# Editing a minibinder for sigma-70 region 4

The target is region 4 of sigma-70 from Mycobacteriales: MGRPGSVRRGAPITDAELRKVGAQRRLAAHRELRVIVAAALAGRPQTTIAELLGVSQPHVSRTIAAVKRDNHGVLRVAPLTVLDIVDERDAGEIDTATMMETLGAIDYTEGHVPEMNGVPIDAYVRGSWDDIELAYQQDKLTYEEYEQLFRARRARGNAVAAQM

The starting binder has 82 residues: MSVAEEMRRKIRELREEARRVARELMRRGFELLRWSTQLVRVRKGIYRFYILVVLENEEKGILPPVKFSVLVRAPPELDEAR

Predicted structure:
Amino acid sequence: MGRPGSVRRGAPITDAELRKVGAQRRLAAHRELRVIVAAALAGRPQTTIAELLGVSQPHVSRTIAAVKRDNHGVLRVAPLTVLDIVDERDAGEIDTATMMETLGAIDYTEGHVPEMNGVPIDAYVRGSWDDIELAYQQDKLTYEEYEQLFRARRARGNAVAAQM
Amino acid sequence: MSVAEEMRRKIRELREEARRVARELMRRGFELLRWSTQLVRVRKGIYRFYILVVLENEEKGILPPVKFSVLVRAPPELDEAR
Repeated sequence: MGRPGSVRRGAPITDAELRKVGAQRRLAAHRELRVIVAAALAGRPQTTIAELLGVSQPHVSRTIAAVKRDNHGVLRVAPLTVLDIVDERDAGEIDTATMMETLGAIDYTEGHVPEMNGVPIDAYVRGSWDDIELAYQQDKLTYEEYEQLFRARRARGNAVAAQM
Repeated sequence: MSVAEEMRRKIRELREEARRVARELMRRGFELLRWSTQLVRVRKGIYRFYILVVLENEEKGILPPVKFSVLVRAPPELDEAR
């Protein structure tokens, strides 16, 4: 109960809550972009995409143009990045174990664009080890998480070298 | 002093600081495993330059990587290229 004649201030918002909401906001933006692209590739009219998403048709058109511009004129759905996966954990959509399993499975080879289903222009956004290190720099990964991923990567590299 | 010159100066100073720390840890017996840098846009005209130094000791394993960063103002041509 507030004091008479004063303005009651709300409870302080925690750093954790701000971090969670920030991750949710970034994921929503990425998902909107990804579903616009996927729907367009499936042949849905842009007006239908806009209506169902609750956005303007010019917004849909600009989004598609931007994706094409960033991909040499090719419209494609980009795979999730390392930072997207960390955002999924921070947003509460996956748990830490799932995030670590997903990140641990990524092949962090430099300069390599993996072929997905044999089409080279379907290149995903490259996930280099630099993304893991950026996540650590930004306090999105703990030291223990970084160390575990580093050890897994080193072990995979050793196994590959042993098979050569 | 131009914006570009000030940006380069701040980055150079951060690199020198990171080198001093890495050299001291190497003198104490740690081995340098990785040195990585990144330039990340925070907002229009403002970037953060990062350095991460990863060291290892056979007995103790990987140390918590040492973090360095500095905010820099970017010249307009960098912003327009991104």

The binder lays its strands across a helical target surface, where Leu134, Tyr136, Tyr143, Tyr146 and Phe150 offer nonpolar packing among acidic Asp130 and Glu133 and several arginines. Every residue numbered above 100 here belongs to the target, and the rest to the binder.

All structures are modeled, and each verdict on binding is a prediction drawn from them, with nothing measured. Each mutant is built on and compared with the incumbent, the best design so far.

## 1. Arg34 to Tyr, Tyr50 to Phe, Lys67 to Glu

Arg34 forms salt bridges with Asp130 and Glu133, Tyr50 rests on Leu134 and Gln137, and Lys67 pairs with Asp139. Do these edits leave affinity intact?

No, predicted affinity drops sharply, and the mutant has no reliable pose. Removing two positive charges beside target acids is a plausible cause, though no edit is isolated.

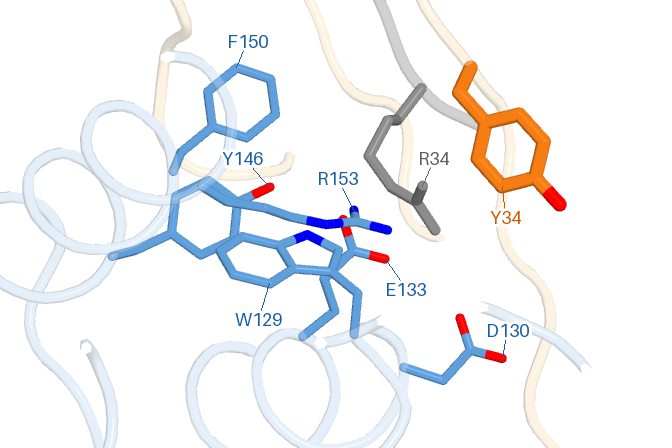
Arg34 to Tyr, overlaid on the incumbent's pose, with the old side chain gray, the new one orange and target residues, including Asp130 and Glu133, blue. These views use one predicted model apiece and draw its polar contacts as dashes; only those that persist from model to model count as bonds in the text.

## 2. Leu52 to Phe, Pro65 to Leu, Phe68 to Leu

Leu52 nestles against Glu133, Tyr136 and Gln137, Pro65 meets Tyr136 and Tyr146, and Phe68 grazes Gln137. Are these edits expected to increase affinity?

No, a large decrease is expected, and the binder's placement becomes uncertain. A ring may be too bulky at position 52, but the other edits could contribute.

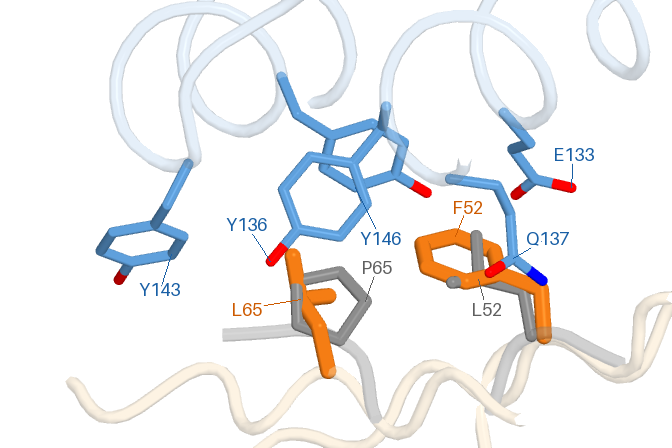
Leu52 to Phe and Pro65 to Leu, overlaid near target Tyr136 and Tyr146.

## 3. Arg34 to Asp

Besides pairing with acids, this first-strand arginine leans on Trp129. Is reversing its charge likely to harm binding?

Yes, the predicted harm is severe. Asp34 loses the salt bridges and packing and sits near Glu133, so repulsion probably replaces attraction.

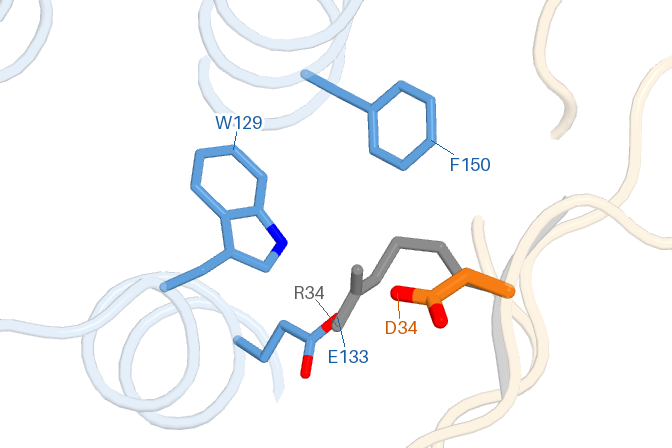
Arg34 to Asp beside target Trp129, Glu133 and Phe150.

## 4. Arg34 to Lys, Leu52 to Ala, Val54 to Ala

Arg34 holds the acidic patch, while on the second strand Leu52 contacts Tyr136 and Val54 contacts Tyr146. Would a colleague be justified in expecting this mutant to bind more poorly?

Yes, predicted binding is far weaker, and no convincing pose emerges. Lysine keeps the charge but offers fewer hydrogen bonds, and alanines supply little packing. Either loss could matter.

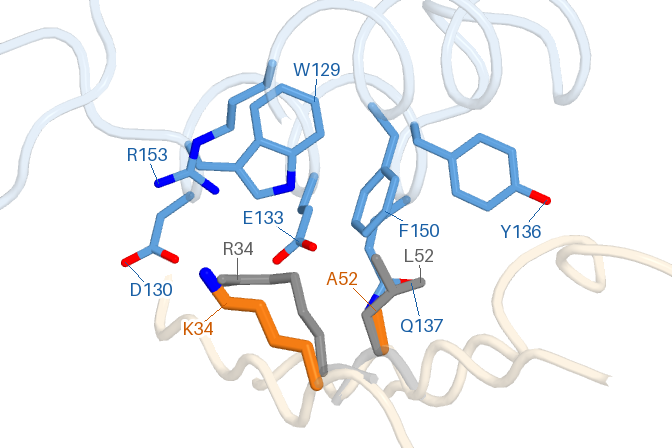
Arg34 to Lys and Leu52 to Ala, overlaid near target Glu133 and Tyr136.

## 5. Ile62 to Arg

On the third strand, Ile62 lies against Glu147 and Phe150, its backbone hydrogen-bonded to Tyr143. Does arginine improve recognition of the target?

No, modeled recognition worsens. Arg62 keeps Phe150 and forms a salt bridge with Glu147, but loses the backbone bond and approaches Arg151 and Arg154. Those costs seem to outweigh the new pairing.

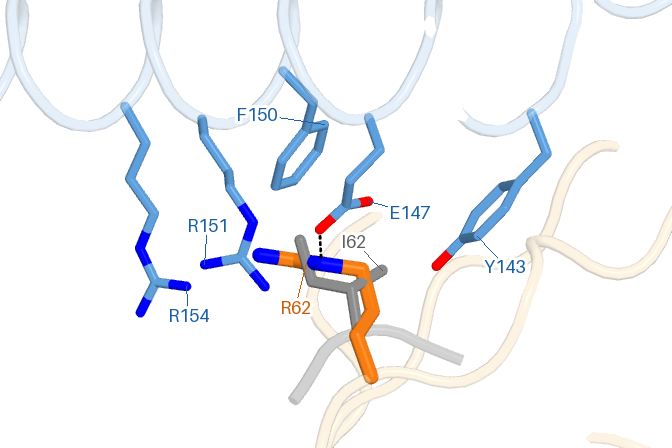
Ile62 to Arg among target Glu147, Phe150, Arg151 and Arg154.

## 6. Leu63 to Ile

Leu63 sits in a loop and only brushes Tyr143. Can we order this mutant without worrying about lost binding?

As far as the prediction goes, yes: binding should hold steady. Ile63 makes the same glancing contact, which may be why its branching matters little. The incumbent stays.

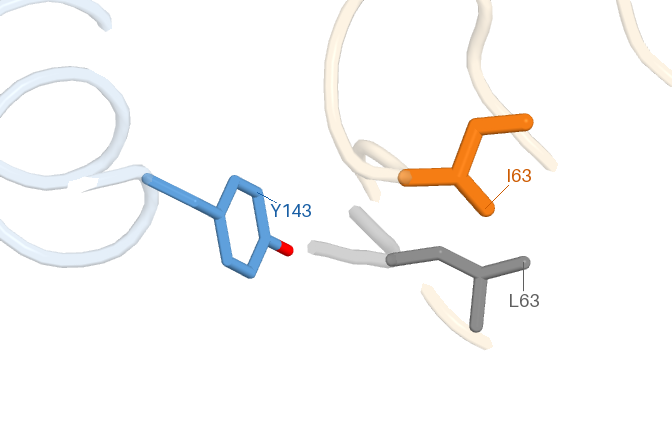
Leu63 to Ile next to target Tyr143.

## 7. Pro65 to Leu

Pro65, in the same loop, touches Tyr136 and Tyr146 and makes a backbone hydrogen bond to Tyr136. Does affinity survive this edit on its own?

Yes, computed affinity is about the same, and the edit is not kept. Leu65 also reaches Tyr143, but the backbone bond goes, as does packing by Val40 and Tyr50 on Leu134. Gains and losses may cancel.

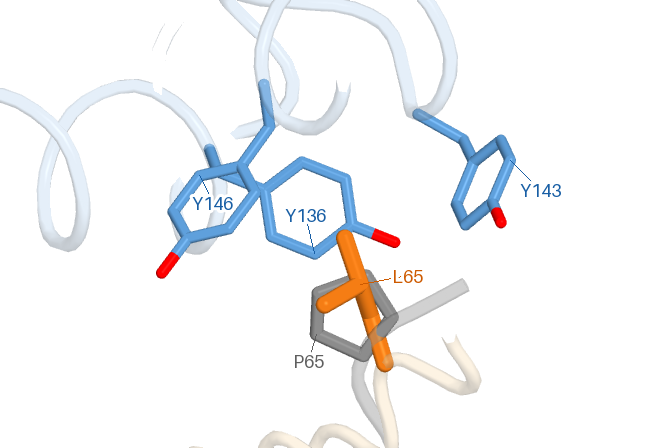
Pro65 to Leu with target Tyr136, Tyr143 and Tyr146.

## 8. Leu78 to Val

Leu78, in the second helix, has no lasting contact with the target. Should we expect valine to raise affinity?

Yes, an increase is expected, and this mutant becomes the incumbent. Val78 skims the target loop from Val119 to Ile121, while Gln38 loses a hydrogen bond to Asp130. Ile11 meets Pro120, but it did so in mutant 6 without benefit, so the contacts leave the gain largely unexplained.

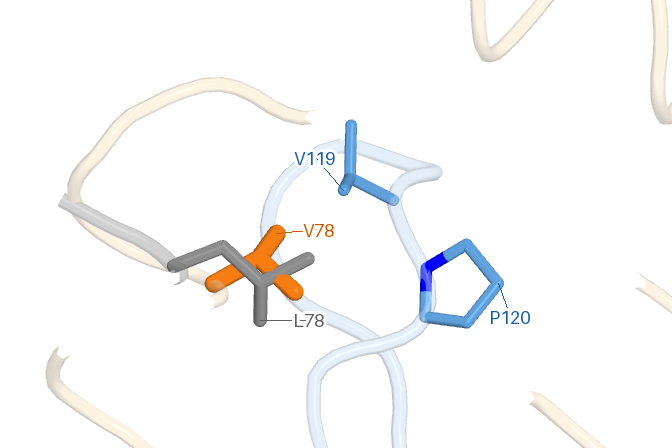
Leu78 to Val near target Val119 and Pro120.

## 9. Ile62 to Arg, alongside Val78

In the new incumbent, Ile62 still contacts Tyr143, Glu147 and Phe150. Is arginine likely to be harmful in this setting?

Yes, and the predicted loss is large. Arg62 rests on Glu147 and Phe150 with neither a salt bridge nor the backbone bond to Tyr143. Both attempts suggest that this spot suits nonpolar isoleucine better than a long, charged side chain.

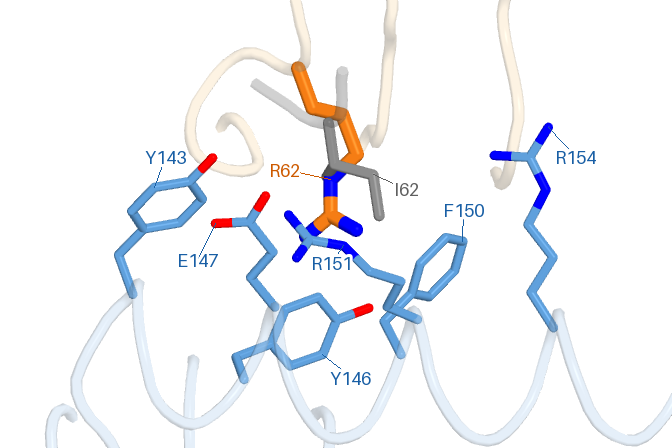
Ile62 to Arg beside target Tyr143, Glu147 and Phe150.

## 10. Gln38 to Leu

Gln38, on the first strand, lies against Asp130. Is it true, as a colleague might suspect, that the leucine mutant binds more poorly?

No, it is predicted to bind more strongly and takes over as incumbent. Leu38 keeps the Asp130 contact and adds Leu134, probably extending the nonpolar interface. Elsewhere, Leu52 reaches Tyr146 and Ile62 reaches Arg151.

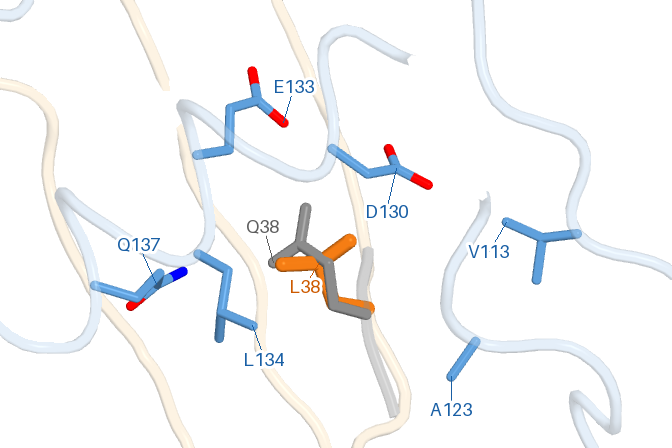
Gln38 to Leu with target Asp130 and Leu134.

## 11. Leu32 to Phe, Leu39 to Phe, Leu63 to Phe

Leu32 contacts Ala162 and Met164 in the target's tail. Leu39 lightly touches the loop around Pro120, and Leu63 grazes Tyr143. Do phenylalanines improve recognition?

No, predicted recognition worsens. Phe39 settles on Pro120 and Phe63 stays peripheral, but Phe32 and the unedited Trp35 both lose hold of the tail. That may explain the decline, though no single edit can be blamed.

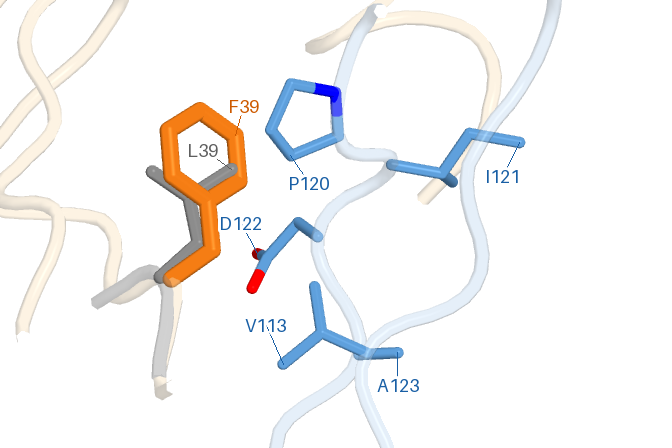
Leu39 to Phe by target Pro120 and Ile121.

## 12. Leu38 to Phe, Leu63 to Trp, Pro64 to Lys

Leu38 sits against Asp130 and Leu134, while Pro64 rests on Tyr143, which Leu63 hardly reaches. Can we order this combination and expect to keep binding?

No, binding is predicted to drop. Trp63 spreads along the helix from Tyr143 to Arg151, but Phe38 gives up Leu134, Lys64 finds no stable partner, and tail contacts are lost. Together these losses apparently outweigh the tryptophan's broad footprint.

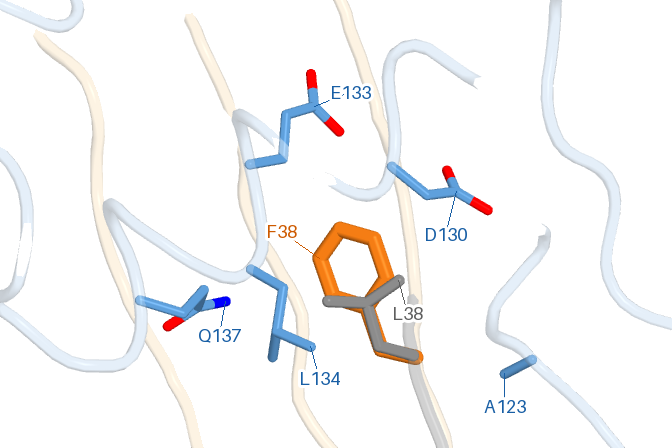
Leu38 to Phe among target Asp130, Glu133, Leu134 and Gln137.

## 13. Ser36 to Trp, Leu38 to Glu, Pro64 to Val

Ser36 hydrogen-bonds to Glu133, Leu38 covers Asp130 and Leu134, and Pro64 meets Tyr143. Do these edits preserve affinity?

No, modeled affinity falls steeply, with no dependable pose to inspect. Bulk in place of a small serine and a new acid beside Asp130 are both suspects, but the three effects cannot be separated.

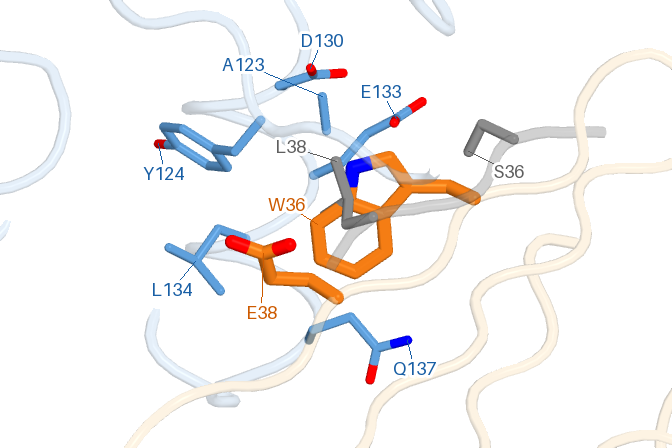
Ser36 to Trp and Leu38 to Glu near target Asp130, Glu133 and Leu134.

## 14. Trp35 to Phe, Thr37 to Pro, Asp79 to Glu

On the first strand, Trp35 lies on Gln163 and Met164, and Thr37 brushes Val113 and Ala123. Asp79, in the second helix, has no regular target partner. Is this trio expected to increase affinity?

Yes, an increase is predicted, and all three edits enter the incumbent. Phe35 keeps the tail contacts, Pro37 grazes Val113 and Glu79 stays unengaged. Leu39 gains Pro120, while Arg34 loses some packing and Pro65 its backbone bond. Proline might stiffen a useful shape, but the contacts offer no clear explanation.

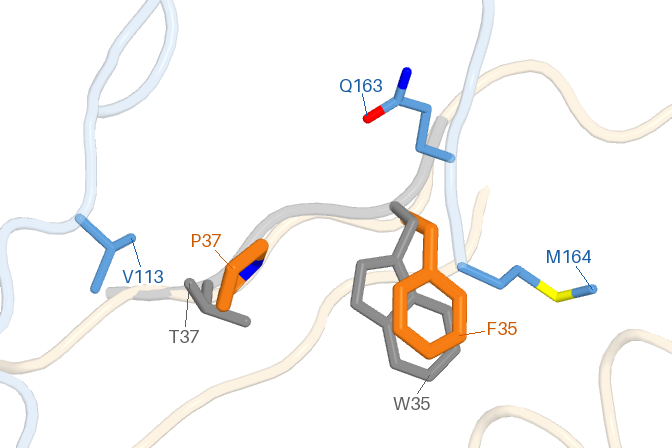
Trp35 to Phe and Thr37 to Pro with target Val113, Gln163 and Met164.

## 15. Ala22 to Asp, Val40 to Phe, Glu56 to Tyr

Ala22, in the first helix, just reaches Met164. On the strands, Val40 contacts Leu134 and Glu56 pairs with Arg154. Are these edits likely to hurt binding?

Yes, heavy damage is predicted, and the binder cannot be placed with confidence. Tyrosine cannot keep the salt bridge and phenylalanine may crowd Leu134, though each edit's share is unknown.

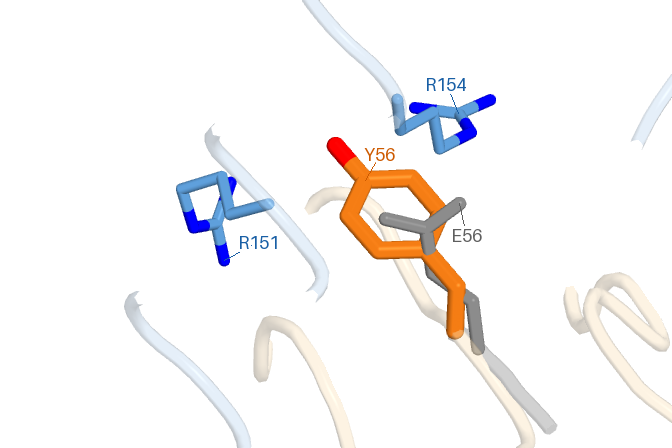
Glu56 to Tyr beside target Arg151 and Arg154.

## 16. Pro65 to Glu

Pro65 still lies against Tyr136 and Tyr146. Suppose a colleague thinks glutamate would weaken binding: does the prediction agree?

Yes, computed binding is much poorer, and the pose is unresolved. Since leucine was tolerated here, the likely trouble is a negative charge against the tyrosines, more than the loss of proline.

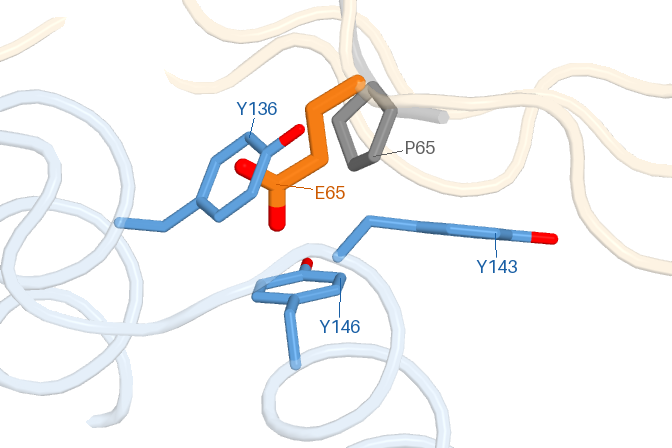
Pro65 to Glu, overlaid near target Tyr136, Tyr143 and Tyr146.

## 17. Leu52 to Trp

Leu52 is surrounded by Glu133, Tyr136, Gln137 and Tyr146. Does tryptophan confer better recognition?

No, predicted recognition is far worse, with no trustworthy pose. The large ring probably cannot fit. Mutants carrying phenylalanine or alanine here also fared badly, albeit with other edits, which suggests a space sized for leucine.

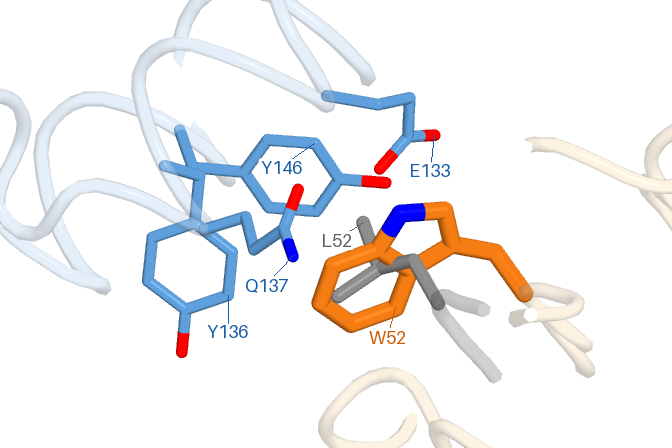
Leu52 to Trp, overlaid among target Glu133, Tyr136, Gln137 and Tyr146.

## What this target wants

The best design is mutant 14, predicted to bind far better than the start: MSVAEEMRRKIRELREEARRVARELMRRGFELLRFSPLLVRVRKGIYRFYILVVLENEEKGILPPVKFSVLVRAPPEVEEAR

It carries Trp35 to Phe, Thr37 to Pro, Gln38 to Leu, Leu78 to Val and Asp79 to Glu.

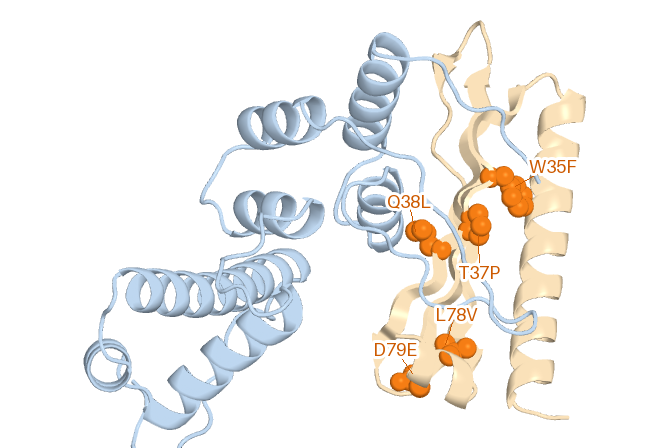
The final complex, with the target pale blue, the binder pale orange and the changed side chains as orange spheres.

The predictions favor moderately sized nonpolar side chains along the target's helices: Leu38 and Val40 on Leu134, Leu52, Val54 and Pro65 among the tyrosines, and Ile62 on Phe150. Leucine also serves at position 65.

Around that core, they favor matched polar partners: Arg34 and Ser36 with Glu133, Glu56 with Arg154, and Lys67 with Asp139. Of these, only Arg34 was edited alone. Farther out, the best design keeps nonpolar Leu32 and Phe35 on the target's tail, and valine is preferred to leucine at position 78 for unclear reasons.

The clearest things to avoid are aspartate at position 34, tryptophan at 52, arginine at 62 and glutamate at 65. In these models, extra bulk or a new salt bridge is a poor trade for a side chain that already matches the size and charge of its surroundings.